Side-chain changes at the interface between an antibody Fv and an HMA domain

The starting design is an antibody Fv modelled against an HMA domain-containing protein from Myxococcota, with its heavy chain on a helix and its light chain mainly on the neighbouring loops.

Target sequence: MRAPPPRLRIREENDTMTESTNRETRLRVTGMTCMSCVRHVDHALRDLDGVAAVQVRLREGEALVEHDPARATVDEMIAALRDAGYDAAAA

Starting design: VH: EVQLVQSGAEVKKPGASVKVSCKASGYTFTDYDMHWVRQAPGQGLEWIGGIDPEFDLIVYRRKFQGRVTMTADTSTSTVYMELSSLRSEDTAVYYCARADSDSALAVWGQGTLVTVSS VL: DVQVTQSPSSLSASVGDRVTITCRSSQSLLIGNGKNLLSWYLHKPGKAPQLLIYEASNRASGVPDRFSGSGSGTDFTLTISSLQPEDFATYYCMQGFYDPYTFGQGTKVEIK

This is the structural model for those sequences.
């Protein structure tokens, strides 16, 4: 059995390890000053491949993101928010 | 055609409550925020609060906090605003308005006159 | 609360005049992607307000091109290039970037 295509399973015997590694990241988001910002921030993050869930906390100035860091990195999430008009940093 | 149709005029005594309805049609109800704005006689426009039916988010202007309740019924595409402990200064025309994605109030209901008098 | 102050509070004008109304915000309304969350409305007695301009400079659907908006940050202008009989009304700016959303006090445009 030759090398499989370069992606699906880097080693079949190790398929069980990394794909279930979603984590919850808290982002401090500045510029969320009104209720429409909740919709904008939520949609900007959910549009990233690898983001499973988003909870925007308008009063706290935070977004809680469940994501696979191998598919949607914290830096990519921050960039998506900046493109939508919001500065962000990992909390 | 996008429309917001409000319930009819109300006359109330001080201390009573009023509940105004705003029925939306012609668009996907959960895609947009709904806001309430009033204008008392001889006054400018005053924002009361808003409701986002997608995220179940409600924000009230602080001066109305504790007296105003906004609800949404997605099965009928209707938003309600209830104002309690009415005072004469609450006499106004109350508007619902749909906010587009940029917070601009693009579509307005016809207005509901609420008169509070003894 | 963010204050939004209009000038003038009222003006008298004739059909065909160029009218300019200003709106000043106590905080910048420019968001990080270059949009300004400032809108302009026309309001006539007995009618619902009508959106004229969104994002400071974009005409709303169905609004005649004699209406234009300009400005950025804290200073904004509504211009009516040639006033028509149906334009005699009260005009409001509104900021939609900070809760609570706030309107200017209004500018009444009256027939001279």

Residues are numbered sequentially along each chain. Target R39 forms salt bridges with heavy D33, D52 and E54, while heavy H35, L57 and V59 gather around target M35. Light F97, Y98 and D99 meet target T33, and the first light-chain loop reaches target A84 and G85. All structures and binding outcomes here come from computation, and none from experiment.

1. Heavy S101D with light I31R comes out far ahead of the starting design in the prediction, and both changes are kept. Light I31 has no stable contact, whereas the longer arginine hydrogen-bonds to target T33 and Y86 and lies against G85 and Y86. Heavy D101 simply retains a backbone hydrogen bond to target H40, so the arginine is the likelier contributor, although it is not tested alone.

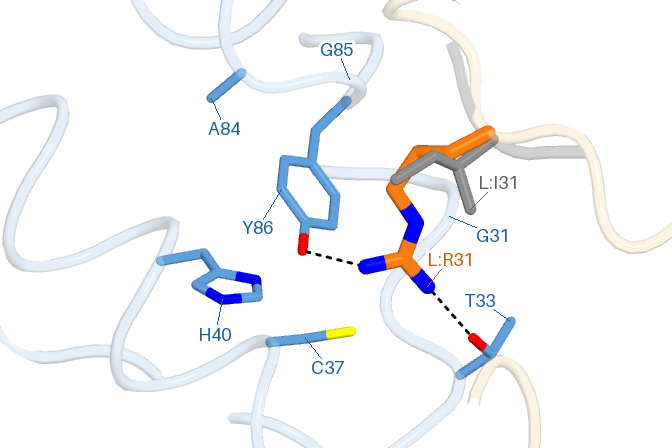
Light I31R near target T33, G85 and Y86, with the old side chain gray, the new one orange and target residues blue. In every panel, a dashed line is a polar contact in that particular model; the description keeps to bonds found in a majority of the models.

2. Heavy Y32H with light G32V is a better predicted binder than mutant 1 and becomes the best design so far. Heavy position 32 remains marginal. On the light chain, glycine only grazes target G85, but valine rests against R82, G85, Y86 and D87. Light R31 and N33 gain hydrogen bonds to the backbones of target G31 and D83, respectively. These additions plausibly outweigh the losses, which include hydrogen bonds to target S36 and Y86.

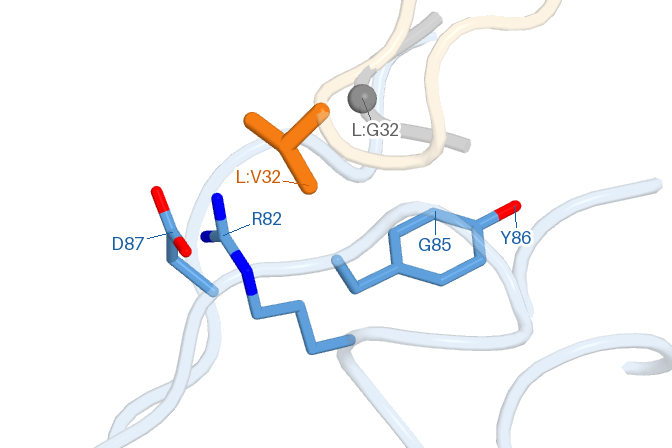
Light G32V beside target R82, G85, Y86 and D87.

3. Heavy I51F/F55W is inferior to mutant 2 by the score. Heavy position 51 hardly reaches the target in either form. Tryptophan keeps the contacts of heavy F55 with target V38 and D42 but loses R39, suggesting that the larger ring fits this helix less well.

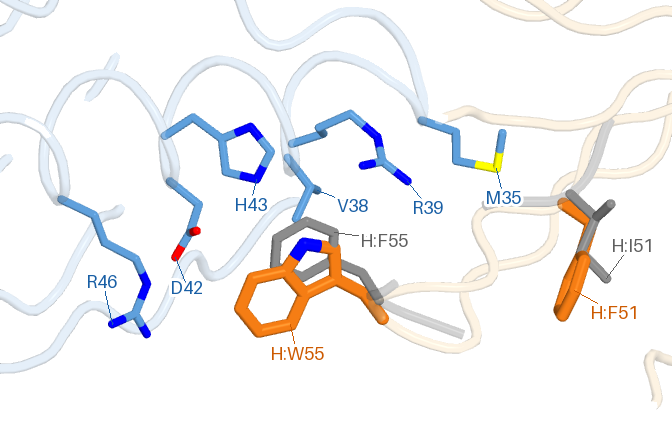
Heavy I51F/F55W with target M35, V38, R39 and D42.

4. Heavy D33I/E54S with light R31I falls far behind in the prediction. Both heavy changes remove salt bridges to target R39, and light I31 cannot replace the arginine's hydrogen bonds to target G31 and T33. The pose shifts, and light V32 loses target Y86 and D87. Either chain could account for the decline.

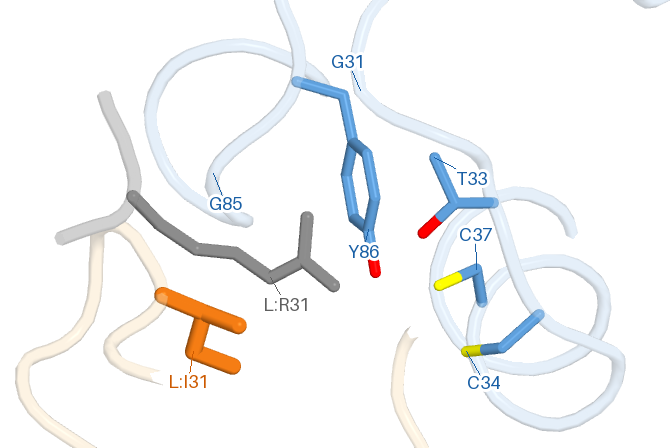
Light R31I near target G31, T33, G85 and Y86.

5. Heavy L57I with light R31S gives a far poorer predicted binder. No reliable pose emerges, so the new contacts are unknown. Serine is probably too short to span the target loops as arginine does, though disturbing heavy L57 against target V38 may also matter.

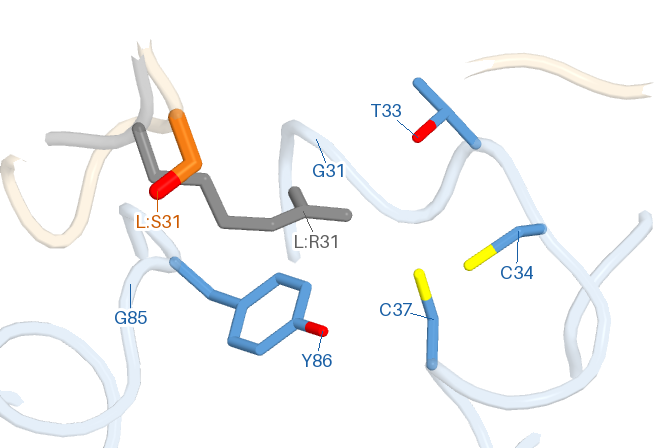
Light R31S, laid onto the earlier design's pose, near target G31, T33 and Y86.

6. Heavy H32Y/I58T with light R31L is far inferior by the score. Both heavy positions stay at the fringe of the interface. Light L31 merely brushes target G85, and its side chain cannot hydrogen-bond to G31 or T33, which suggests that hydrophobic bulk is no substitute for arginine's polar tip.

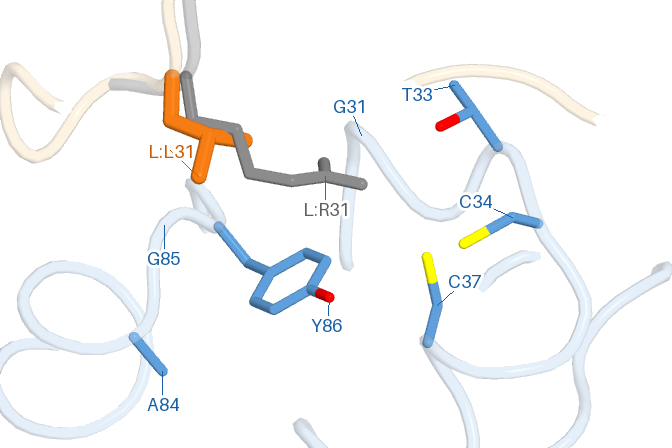
Light R31L with target G31, T33, G85 and Y86.

7. With heavy T30E/D52E/F55K, the design comes out far behind in the prediction and cannot be placed with confidence. All the original residues touch target R39. Lengthening a salt-bridge partner and putting a positive lysine near that arginine could each disrupt the site.

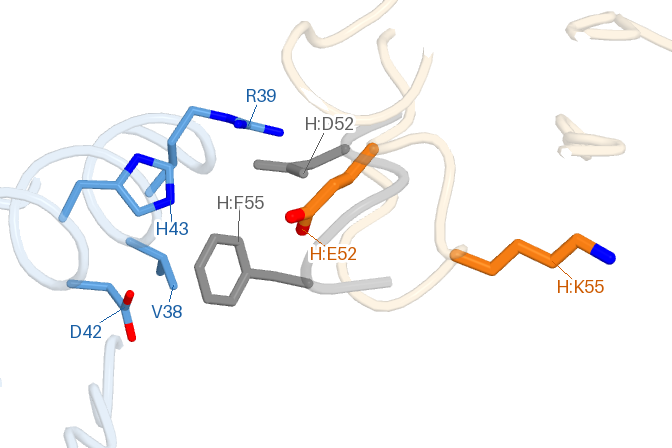
Heavy D52E/F55K, laid onto the earlier design's pose, beside target V38, R39, D42 and H43.

8. Heavy E54N with light F97T is a poorer predicted binder. Neutral asparagine gives up the salt bridge to target R39 and the hydrogen bond to H43, and relief from the like charge of target D42 apparently does not compensate. Light T97 keeps the backbone bond to target T33 but loses the ring's packing there.

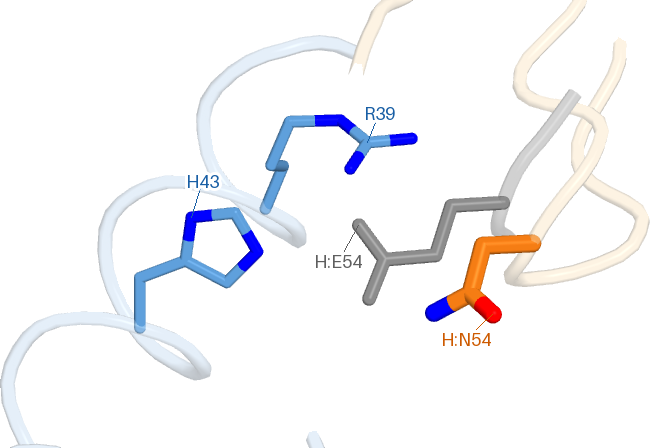
Heavy E54N with target R39 and H43.

9. Heavy H32Y with light R31L/V32G proves far inferior by the score. Light L31 leans on target G85, and light G32 bonds to it backbone to backbone. These seem a poor exchange for the arginine's hydrogen bonds and the valine's broad contact.

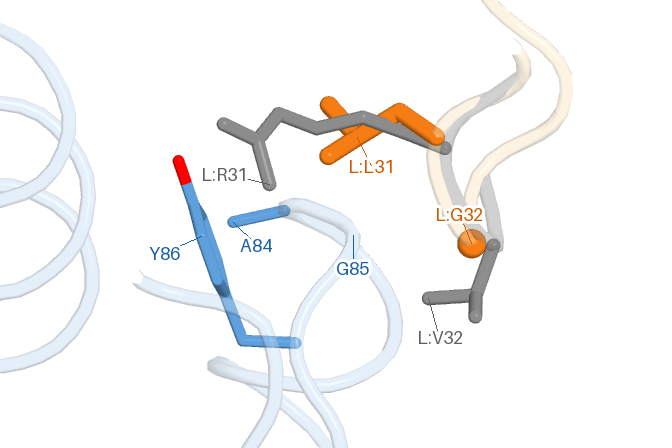
Light R31L/V32G near target A84, G85 and Y86, with the old binder laid onto the new pose.

10. Light R31G/V32G/F97M makes a much poorer predicted binder. The glycines leave the target's G85 loop with little contact, the pose moves, and light N33 loses its bond to target D83. Light M97 keeps only the backbone bond to target T33. Adjacent glycines may also make the antibody loop too flexible.

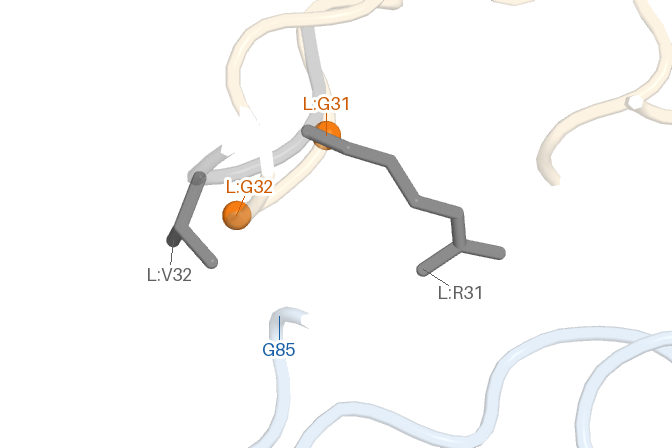
Light R31G/V32G beside target G85, with the old binder laid onto the new pose.

11. Heavy G50I/P53Y with light F97L comes out behind in the prediction. Heavy I50 gains contact with target M35, but heavy D33 loses its own, and heavy Y53 finds no stable partner. Target T33 loses both the packing of light F97 and its hydrogen bond from light R31, a possible source of the decline.

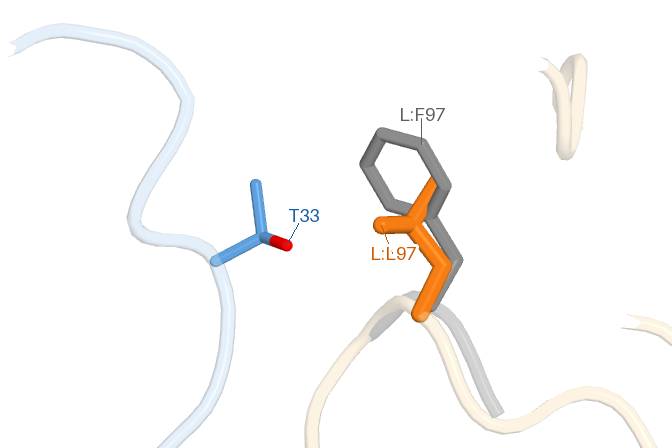
Light F97L next to target T33.

12. Heavy T30Q/E54D with light Y98F is inferior by the score, leaving mutant 2 the best design so far. Heavy Q30 and light F98 preserve their predecessors' contacts. Heavy D54 keeps the charge but loses the bonds to target R39 and H43, so glutamate's extra reach appears to matter.

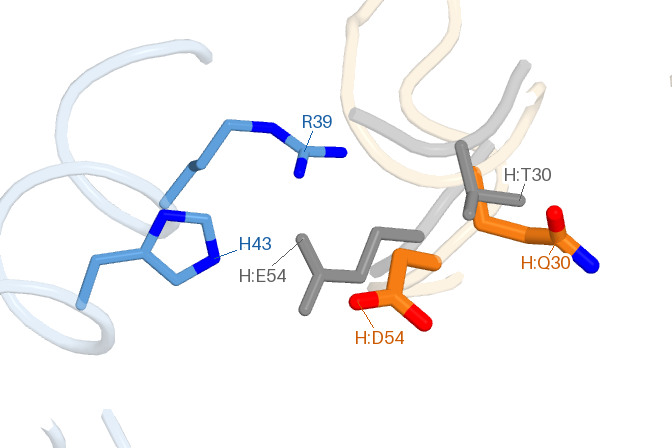
Heavy T30Q/E54D with target R39 and H43.

13. Heavy D33I/S103D with light Y98A is a better predicted binder than mutant 2, and all these changes are carried forward. Heavy D103 hydrogen-bonds to target S36 and H40, where serine made only glancing contact with S36. Heavy I33 gives up the salt bridge to target R39 and sits against M35 and S36, while light A98 largely releases target T33. Heavy D33I also occurs in mutant 4, but here heavy E54 and light R31 remain, which may make the lost bridge affordable.

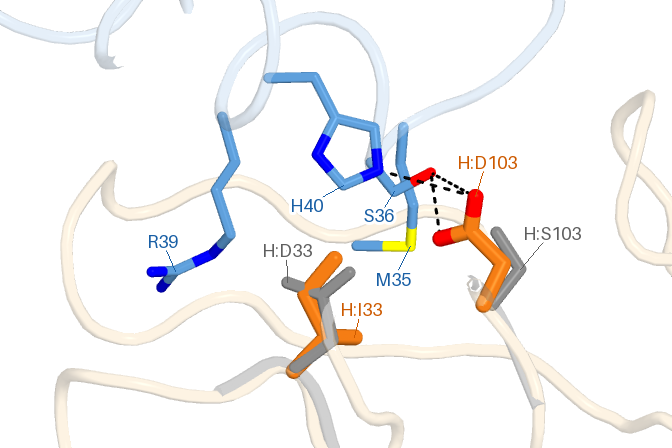
Heavy D33I/S103D near target M35, S36, R39 and H40, with the old binder laid onto the new pose.

14. Heavy I33L/I58Q/V59T comes out about level with mutant 13 in the prediction and is not kept. Leucine covers target M35 and S36 and also reaches R39, threonine preserves valine's contact with M35, and glutamine stays peripheral. Side chains of similar size seem to do similar work here.

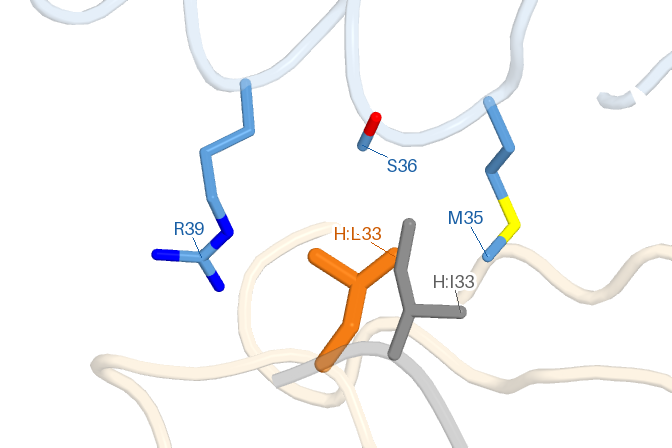
Heavy I33L with target M35, S36 and R39.

15. Heavy D52Y/D103A is far inferior to mutant 13 by the score. Tyrosine still hydrogen-bonds to target R39 but offers no charge, and heavy E54 loses its salt bridge too. Alanine removes the bonds to target S36 and H40. A new bridge from heavy D101 to target R39 apparently cannot offset these combined losses.

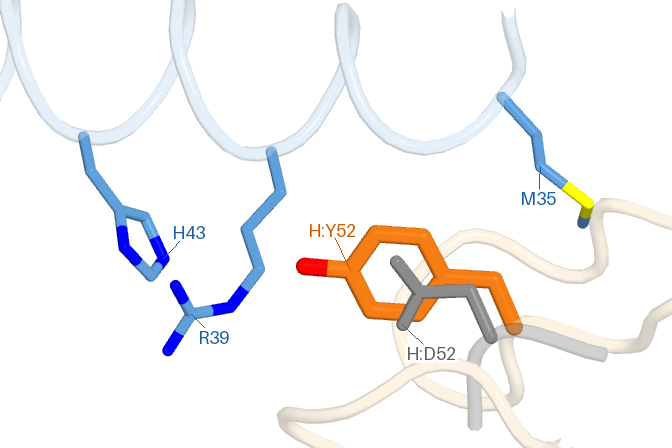
Heavy D52Y beside target M35, R39 and H43.

16. Heavy I33R/G50D is a poorer predicted binder than mutant 13. Arginine still lies against target M35 and S36, and aspartate makes no lasting contact, so the contacts do not explain the result. Positive charge near target R39 is one possible cost.

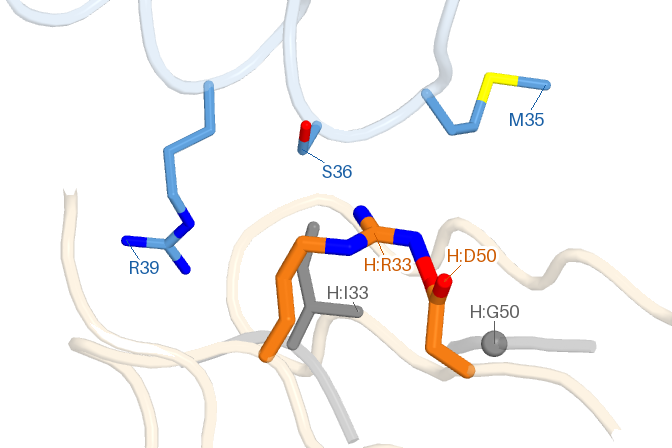
Heavy I33R/G50D with target M35, S36 and R39.

The best design overall is mutant 13, a far better predicted binder than the start, with a confidently modelled interface. It carries heavy Y32H/D33I/S101D/S103D and light I31R/G32V/Y98A.

Final design: VH: EVQLVQSGAEVKKPGASVKVSCKASGYTFTDHIMHWVRQAPGQGLEWIGGIDPEFDLIVYRRKFQGRVTMTADTSTSTVYMELSSLRSEDTAVYYCARADDDDALAVWGQGTLVTVSS VL: DVQVTQSPSSLSASVGDRVTITCRSSQSLLRVNGKNLLSWYLHKPGKAPQLLIYEASNRASGVPDRFSGSGSGTDFTLTISSLQPEDFATYYCMQGFADPYTFGQGTKVEIK

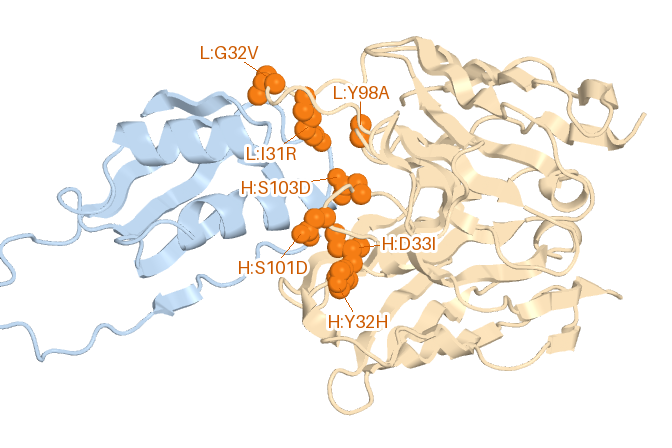
The whole final complex, with the target pale blue, the binder pale orange and side chains that differ from the start as orange spheres.

Because every mutant combines changes, preferences at single positions are inferences. On the target's loops, the predictions favor a long hydrogen-bond donor, light R31, linking G31 and T33 to G85 and Y86, with compact, hydrophobic light V32 beside it. They also favor an aromatic ring at light 97 against target T33, where light D99 adds a backbone bond.

On the helix, the predictions favor acidic heavy D52 and E54 around target R39, and heavy D103 as a hydrogen-bond partner for target S36 and H40. Heavy F55 and moderately sized, uncharged side chains at heavy 33, 57 and 59 cover target M35 and V38. The predictions disfavor replacing light R31, shortening or neutralizing heavy E54, enlarging heavy F55, and bringing positive charge close to target R39.